Substitutions in a minibinder against a Corynebacterium D-Ala-D-Ala dipeptidase

The target is D-Ala-D-Ala dipeptidase from Corynebacterium.

Target sequence: MPRNMYARASVVKRLEEAQKQLPEGLDLFILDTWRTLAFQEELGEIYLDEDPELRPGSVASTSDTDIDPPHTTGGAVDLTLSYKGIGLPLGTDFDSFDDLAESNYFESIPPEADPYQLLIRDLRRLLSMVLIQQEFAPYLQEWWHFSYGDQRWAAQYGHNSSLFSMIRQ

Starting binder: MESSTDSSSKEFTFDGYRIKIILERDGNIRTYDLYFIDEDGEVTELILRVTDENGRIKVEVLQ

The predicted pose of the binder on its target:
């Protein structure tokens, strides 16, 4: 079922600043934003049913009351790069859970790799650079996932606590 | 000794568009030119150029 995309106002402003850092003609393309707790639980069940051997942390836990799933806070976004409305190839489909989805997978490829693999690496570097400059926290397991003000962000940047908690309802 | 340059290319279809990447290597510099191409394989539009020099990435939109 399609659903509206929402994010915290400060996240939107930071995405706008990151967009300004991209060369003219390139845009951030938003794949996903806020999720309800119920939807996050559904995704976890669906993904584990499809691959019971998913790596730890591939789907954020919804049963740990000390951990808010990042997308439930309104601080997380899944995004890619586009040119004139056409998504660029950053190496996997959205919500892929294999090793290719790891944000640093293409950092270890040989320098003689084919041009497509090298381009994927460099586009991922560009995406992460503009988001990290706006203090988003990257997520190693998902090249497309960045968050601000959540628990991962607090750990990444040495804050004592998150800015945002789960948005209920 | 003359500098070593190396060129390779790859064509693919992405999101319904035909795209060609031309990669040129000149020492520690790699340059990717991405083009839209038509059904005859002819370049119709340069999309962007990515340059990697010793890990420093620069992106240029040439239109």
């Amino acid at each position: 079922m399609p659903r509206n995309m929402y994010a915290r106002a400060s996240v939107v402003k930071r995405l706008e600043e990151a967009q300004k850092q991209l060369p003219e003609g390139l845009d951030l393309f938003i794949l996903d934003t806020w999720r309800t707790l119920a939807f996050q639980e559904e995704l976890g069940e669906i993904y584990l049913d499809e691959d019971p051997e998913l790596r730890p942390g591939s789907v954020a836990s919804t049963s740990d009351t000390d951990i808010d799933p990042p997308h439930t806070t309104g601080g997380a976004v899944d995004l890619t790069l586009s040119y004139k409305g056409i998504g660029l190839p950053l190496g996997t489909d959205f919500d892929s859970f294999d090793d290719l989805a790891e944000s640093n997978y293409f950092e270890s490829i040989p320098p003689e790799a084919d041009p497509y693999q090298l381009l994927i690496r460099d586009l991922r570097r560009l995406l992460s650079m503009v988001l990290i400059q706006q203090e988003f926290a990257p997520y190693l397991q998902e090249w497309w996932h960045f968050s601000y003000g959540d628990q991962r962000w607090a750990a990444q940047y040495g804050h004592n606590s998150s800015l945002f908690s789960m948005i209920r309802q | 000794m003359e500098s070593s340059t190396d060129s390779s290319s790859k064509e693919f279809t992405f999101d319904g568009y035909r795209i060609k990447i031309i990669l040129e290597r000149d020492g520690n510099i790699r340059t990717y030119d991405l083009y839209f191409i038509d059904e005859d394989g002819e370049v119709t539009e340069l999309i962007l150029r990515v340059t990697d020099e010793n890990g420093r990435i620069k992106v240029e939109v040439l239109q």

Every structure here, and every gain, loss or lack of change, is computed rather than measured.

Design 1 puts F12M, R25T and I47G into the starting binder, for a large predicted gain. The start has no reliable docked position, but now the binder's Met12, on its first strand, rests against target Pro89. Thr25 makes no lasting contact, and the loop residue Gly47 only grazes target Tyr83. Flexible methionine may fit where phenylalanine did not, though no substitution can be credited separately. This becomes the running best.

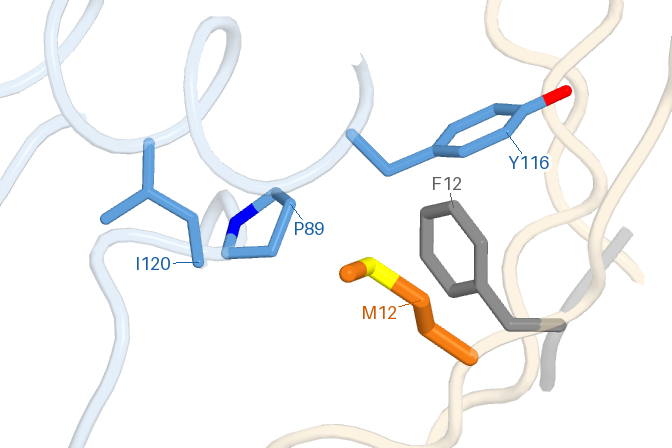
F12M near target Pro89, Tyr116 and Ile120, with the old side chain gray, the new one orange and target residues blue. Only one of the repeated predictions is pictured each time, with dashes for its possible hydrogen bonds; the text follows the consensus of the predictions, so the two can differ.

Design 2 adds F14I, F36M and G55W, and predicted binding is much weaker. The binder's Phe14 lies across target Gly87, Leu88, Pro89 and Thr92, whereas Ile14 reaches only Pro89. Replacing Phe36 gives up target Tyr83 and Leu88, leaving Ile86. Trp55 leans on target Arg125, which apparently cannot make up for two broad aromatic surfaces.

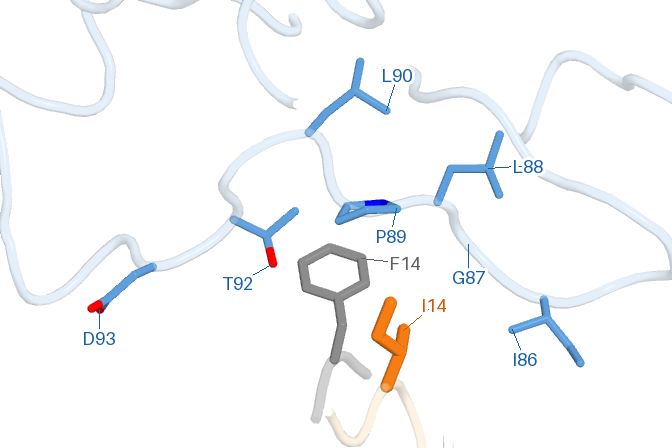
F14I beside the target loop from Ile86 to Asp93.

With F14M, I19M and D52H, design 3 sees computed binding go down. Met14 leaves the target loop and just brushes target Tyr116, while Met19 keeps its contact with target Pro89. His52 removes a like-charge pairing with target Asp122, but also a salt bridge to target Arg121. Hydrogen bonds from the binder's Ser8 and Ser9 to Tyr116 disappear too, so the cost may be shared.

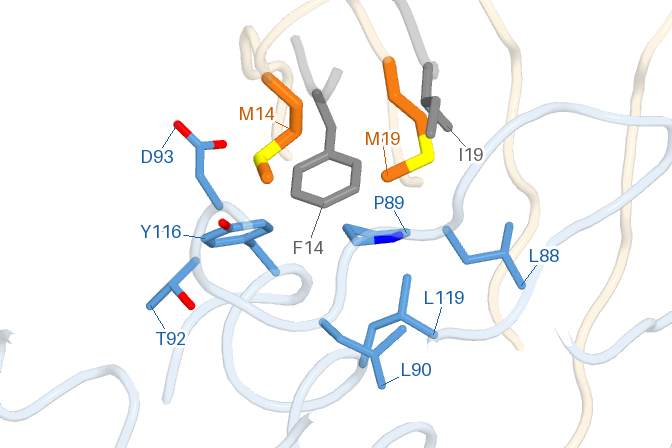
F14M and I19M with target residues including Leu88, Pro89 and Tyr116.

Design 4 carries I21W alone and is predicted to diminish binding sharply. Ile21, on the binder's second strand, sits against Tyr116 and Leu119 of a target helix. Tryptophan keeps only Tyr116, and the Ser8 and Ser9 hydrogen bonds go. The ring is probably too bulky to let the binder's sheet settle against the helix.

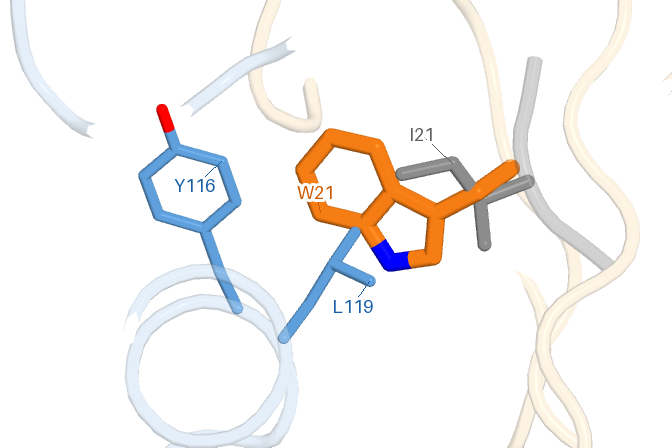
I21W next to target Tyr116 and Leu119.

Design 5 combines K10Y, I19V and I22V, giving a large predicted loss. Tyr10 touches target Pro115 and Tyr116 but cannot replace the lysine's salt bridge to target Asp114. The shorter Val19 no longer reaches target Pro89, and position 22 has no steady contact either way. The serine hydrogen bonds are lost again, and new contacts from the binder's Met12 and Tyr32 do not appear to compensate.

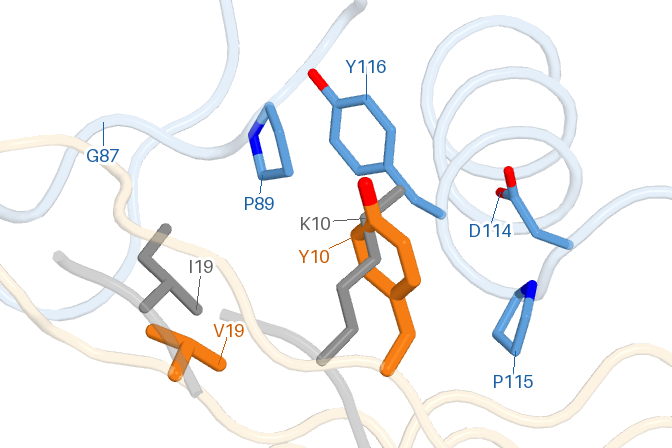
K10Y and I19V with target residues including Pro89, Asp114 and Tyr116.

In design 6, I19Y, F36V and I57T make predicted binding weaker. Tyr19 keeps target Pro89 and adds a hydrogen bond to the backbone of target Gly87. However, Val36 loses target Tyr83 and Leu88, Thr57 loses target Arg125, and the binder's Met12 comes off Pro89. The lost packing seems to outweigh the new bond.

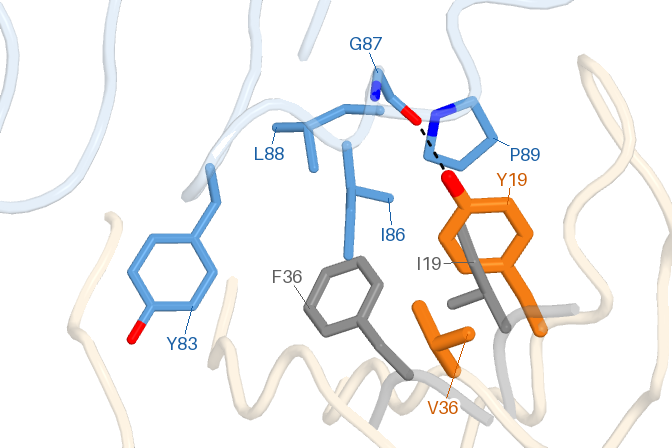
I19Y and F36V near target Tyr83 and Ile86 through Pro89.

Design 7 makes the single substitution D15M, and computed binding goes up. The aspartate, in a binder loop, has no consistent partner, while methionine reaches target Leu31. The binder's Met12 also picks up target Tyr116. Trading an unpaired charge for a hydrophobic contact is the likely benefit, and D15M joins the running best.

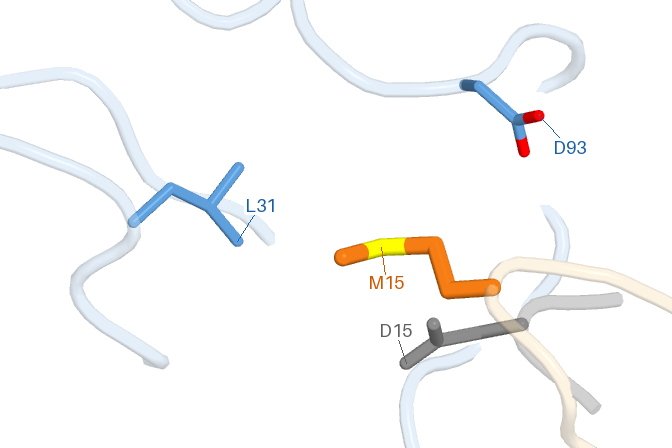
D15M with target Leu31 and Asp93.

Design 8 tries F14M, Y32R and V61A, and the result is a large predicted loss. No dependable binding pose remains. In the running best, Phe14 covers target Leu88 and Pro89, Val61 meets target Tyr83, and Tyr32 lies against target Pro115 and Leu119 while hydrogen bonding to the Pro115 backbone. Disturbing all these mostly nonpolar contacts at once may be too much.

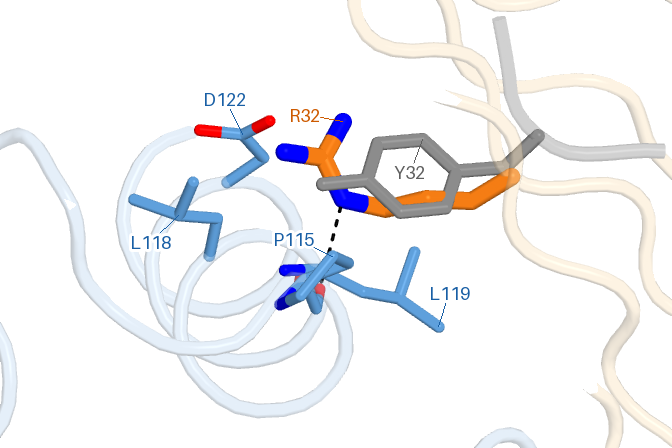
Y32R near target Pro115, Leu118, Leu119 and Asp122.

K10R, in design 9, leaves predicted binding essentially unchanged. Arginine keeps the salt bridge to target Asp114 and the contact with target Tyr116, so either long, positive side chain seems to serve. The binder's Ile57 slips off target Arg125 at no evident cost. The running best keeps lysine.

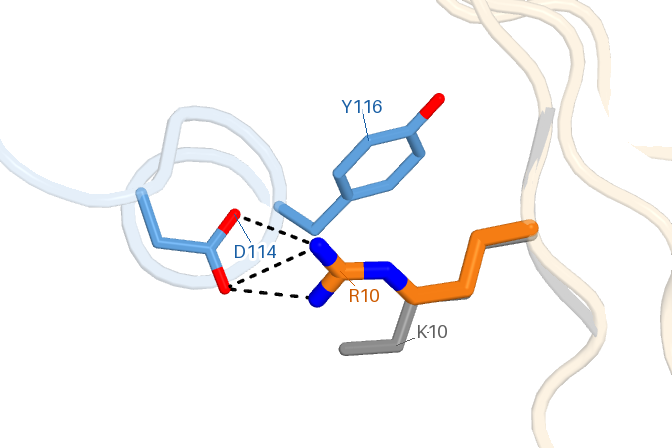
K10R with target Asp114 and Tyr116.

Design 10 pairs L34Y with I57M and is predicted to boost binding. Leu34 only skims target Leu88, Pro89 and Leu119, whereas tyrosine sits firmly against Leu88. Met57 keeps target Asp122 and trades Arg125 for the hydrophobic Leu126. The binder's Phe14 also gains target Leu31, Thr80 and Asp93, although Phe36 loses target Tyr83. Fuller nonpolar packing plausibly explains the gain, and both substitutions enter the running best, their separate shares unknown.

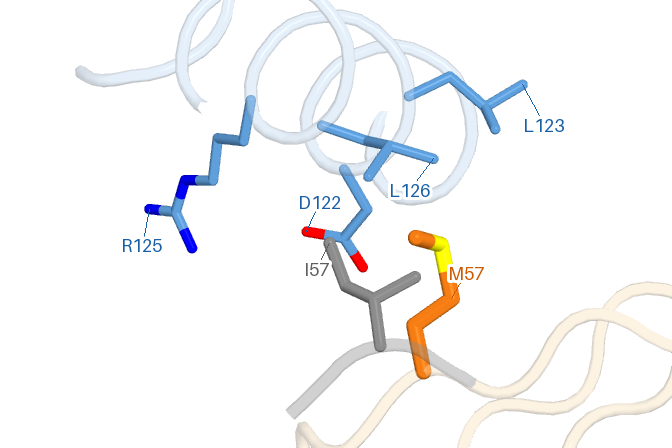
I57M beside target Asp122, Leu123, Arg125 and Leu126.

Design 11 introduces M12V and L23A, and computed binding drops steeply. Met12 by now spans target Pro89, Tyr116 and Ile120, but valine hardly reaches Tyr116. Ala23 gives up the leucine's contacts with target Pro115 and Tyr116. The Lys10 salt bridge and some Phe14 packing also vanish, suggesting that shortening these side chains loosens their surroundings.

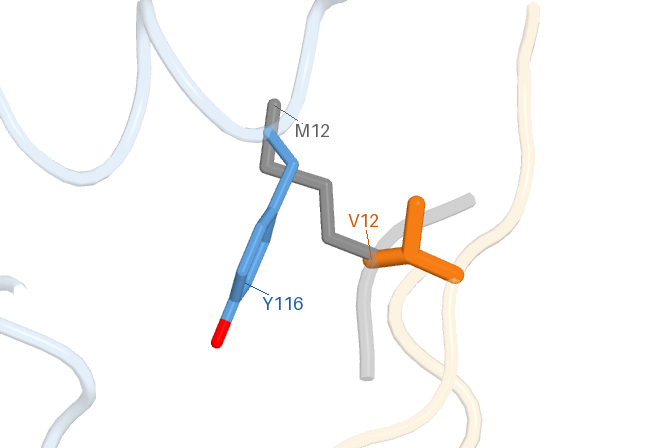
M12V near target Tyr116, with the old binder laid onto the new pose.

Design 12, with I21F alone, gives much weaker predicted binding. The binder shifts, and Phe21 meets target Pro115 and Leu118 instead of Tyr116 and Leu119. The serine hydrogen bonds break, and a new salt bridge from binder Glu45 to target Lys84 does not rescue the design. As with tryptophan, an aromatic ring looks too large here.

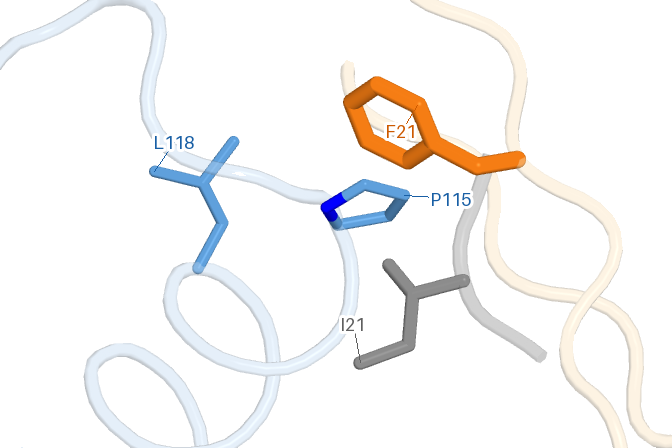
I21F near target Pro115 and Leu118, with the old binder laid onto the new pose.

For design 13, M1Q and F36L bring no appreciable predicted change. Neither residue at the binder's N-terminus engages the target. Phe36 now contacts only target Ile86, which leucine can do too, so the ring appears dispensable at this stage. The binder's Met12 loses target Tyr116 without a clear penalty. Neither substitution is kept.

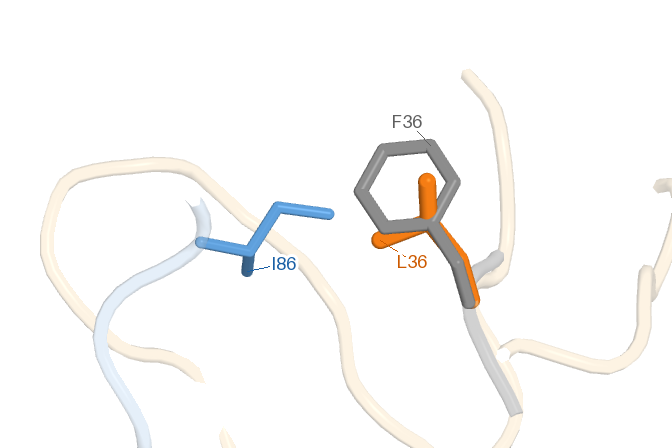
F36L beside target Ile86.

Design 14 brings together F14L, L23T and L46E, for a large predicted loss. The binder no longer docks convincingly. These substitutions remove the Phe14 ring from its site among target Leu31, Thr80, Pro89 and Trp143, and put polar groups where leucines meet target Pro115, Tyr116 and Tyr83. Any of them could be responsible.

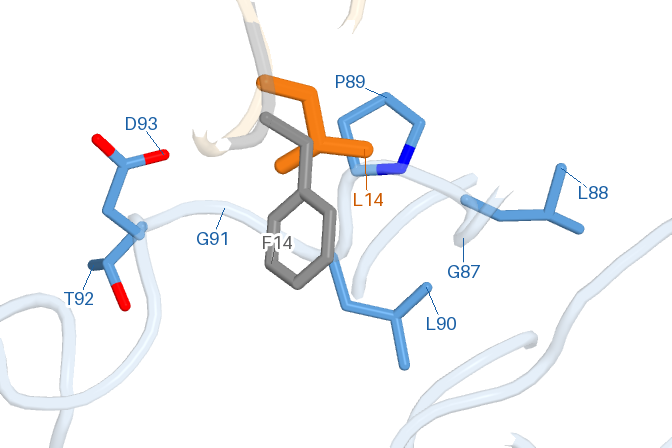
F14L by target Gly87 through Asp93, with the variant laid onto the earlier design's pose.

With I21V, Y34L and G47V in design 15, computed binding goes down heavily. Val21 retains target Tyr116 and Leu119, Leu34 touches target Pro89 instead of Leu88, and Val47 meets target Tyr83 while the binder's Leu46 loses it. Phe14 also loses target Leu31. Undoing L34Y may contribute, but the contacts do not readily explain so large a loss.

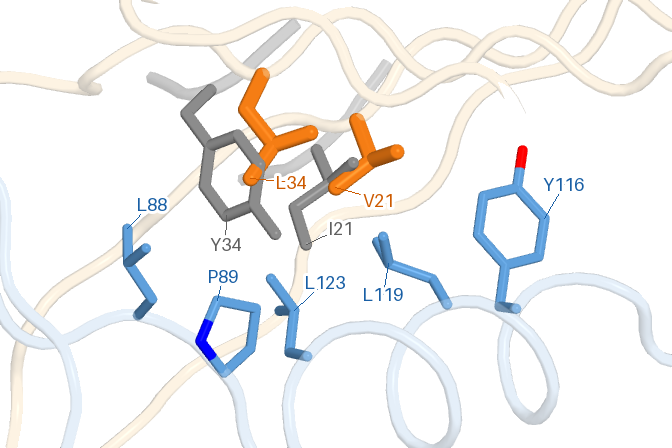
I21V and Y34L with target residues including Leu88, Pro89, Tyr116 and Leu119.

Design 16 tests M12V with V61Q, and predicted binding is weaker. Val12 keeps target Pro89 but misses Tyr116 and Ile120, again suggesting too little reach. Polar Gln61 only brushes target Tyr83, which valine contacted well, and the serine hydrogen bonds are gone. The running best stands.

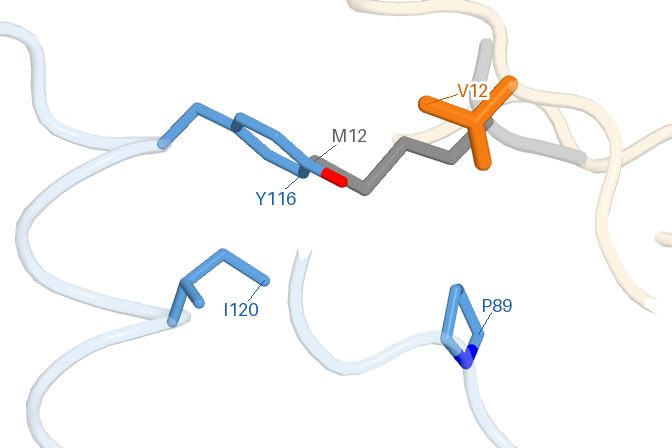
M12V with target Pro89, Tyr116 and Ile120.

The best overall is design 10, carrying F12M, D15M, R25T, L34Y, I47G and I57M. It has a confidently modelled interface and a large predicted gain over the start.

Final binder: MESSTDSSSKEMTFMGYRIKIILETDGNIRTYDYYFIDEDGEVTELGLRVTDENGRMKVEVLQ

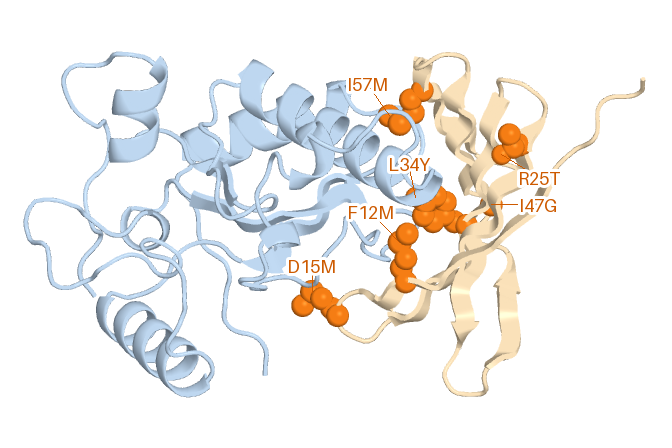
The final complex, with the target pale blue, the binder pale orange and side chains that differ from the start as orange spheres.

Against this target, the predictions favor a largely hydrophobic sheet covering both the loop around target Tyr83 to Asp93 and the helix from Pro115 to Leu126. On the loop side, they favor phenylalanine at binder position 14, since every design replacing it loses, though always alongside other substitutions. Methionine suits position 15, reaching target Leu31, and position 12, bridging loop and helix. Tyr34 covers target Leu88, phenylalanine or leucine at 36 covers Ile86, and the binder's Leu46, Leu48 and Val61 surround target Tyr83.

On the helix side, the predictions favor isoleucine at binder position 21, with Leu23 and Tyr32 nearby and Met57 reaching target Leu126. Lysine or arginine at 10 pairs with target Asp114, and the binder's Ser8 and Ser9 hydrogen bond to target Tyr116, bonds that many weaker designs lack. The clearest thing to avoid is an aromatic ring at 21. On evidence from combined substitutions, the predictions also disfavor shortening 12 or 23, removing the charge at 10, and putting polar or charged side chains in place of Leu23, Tyr32, Leu46 or Val61.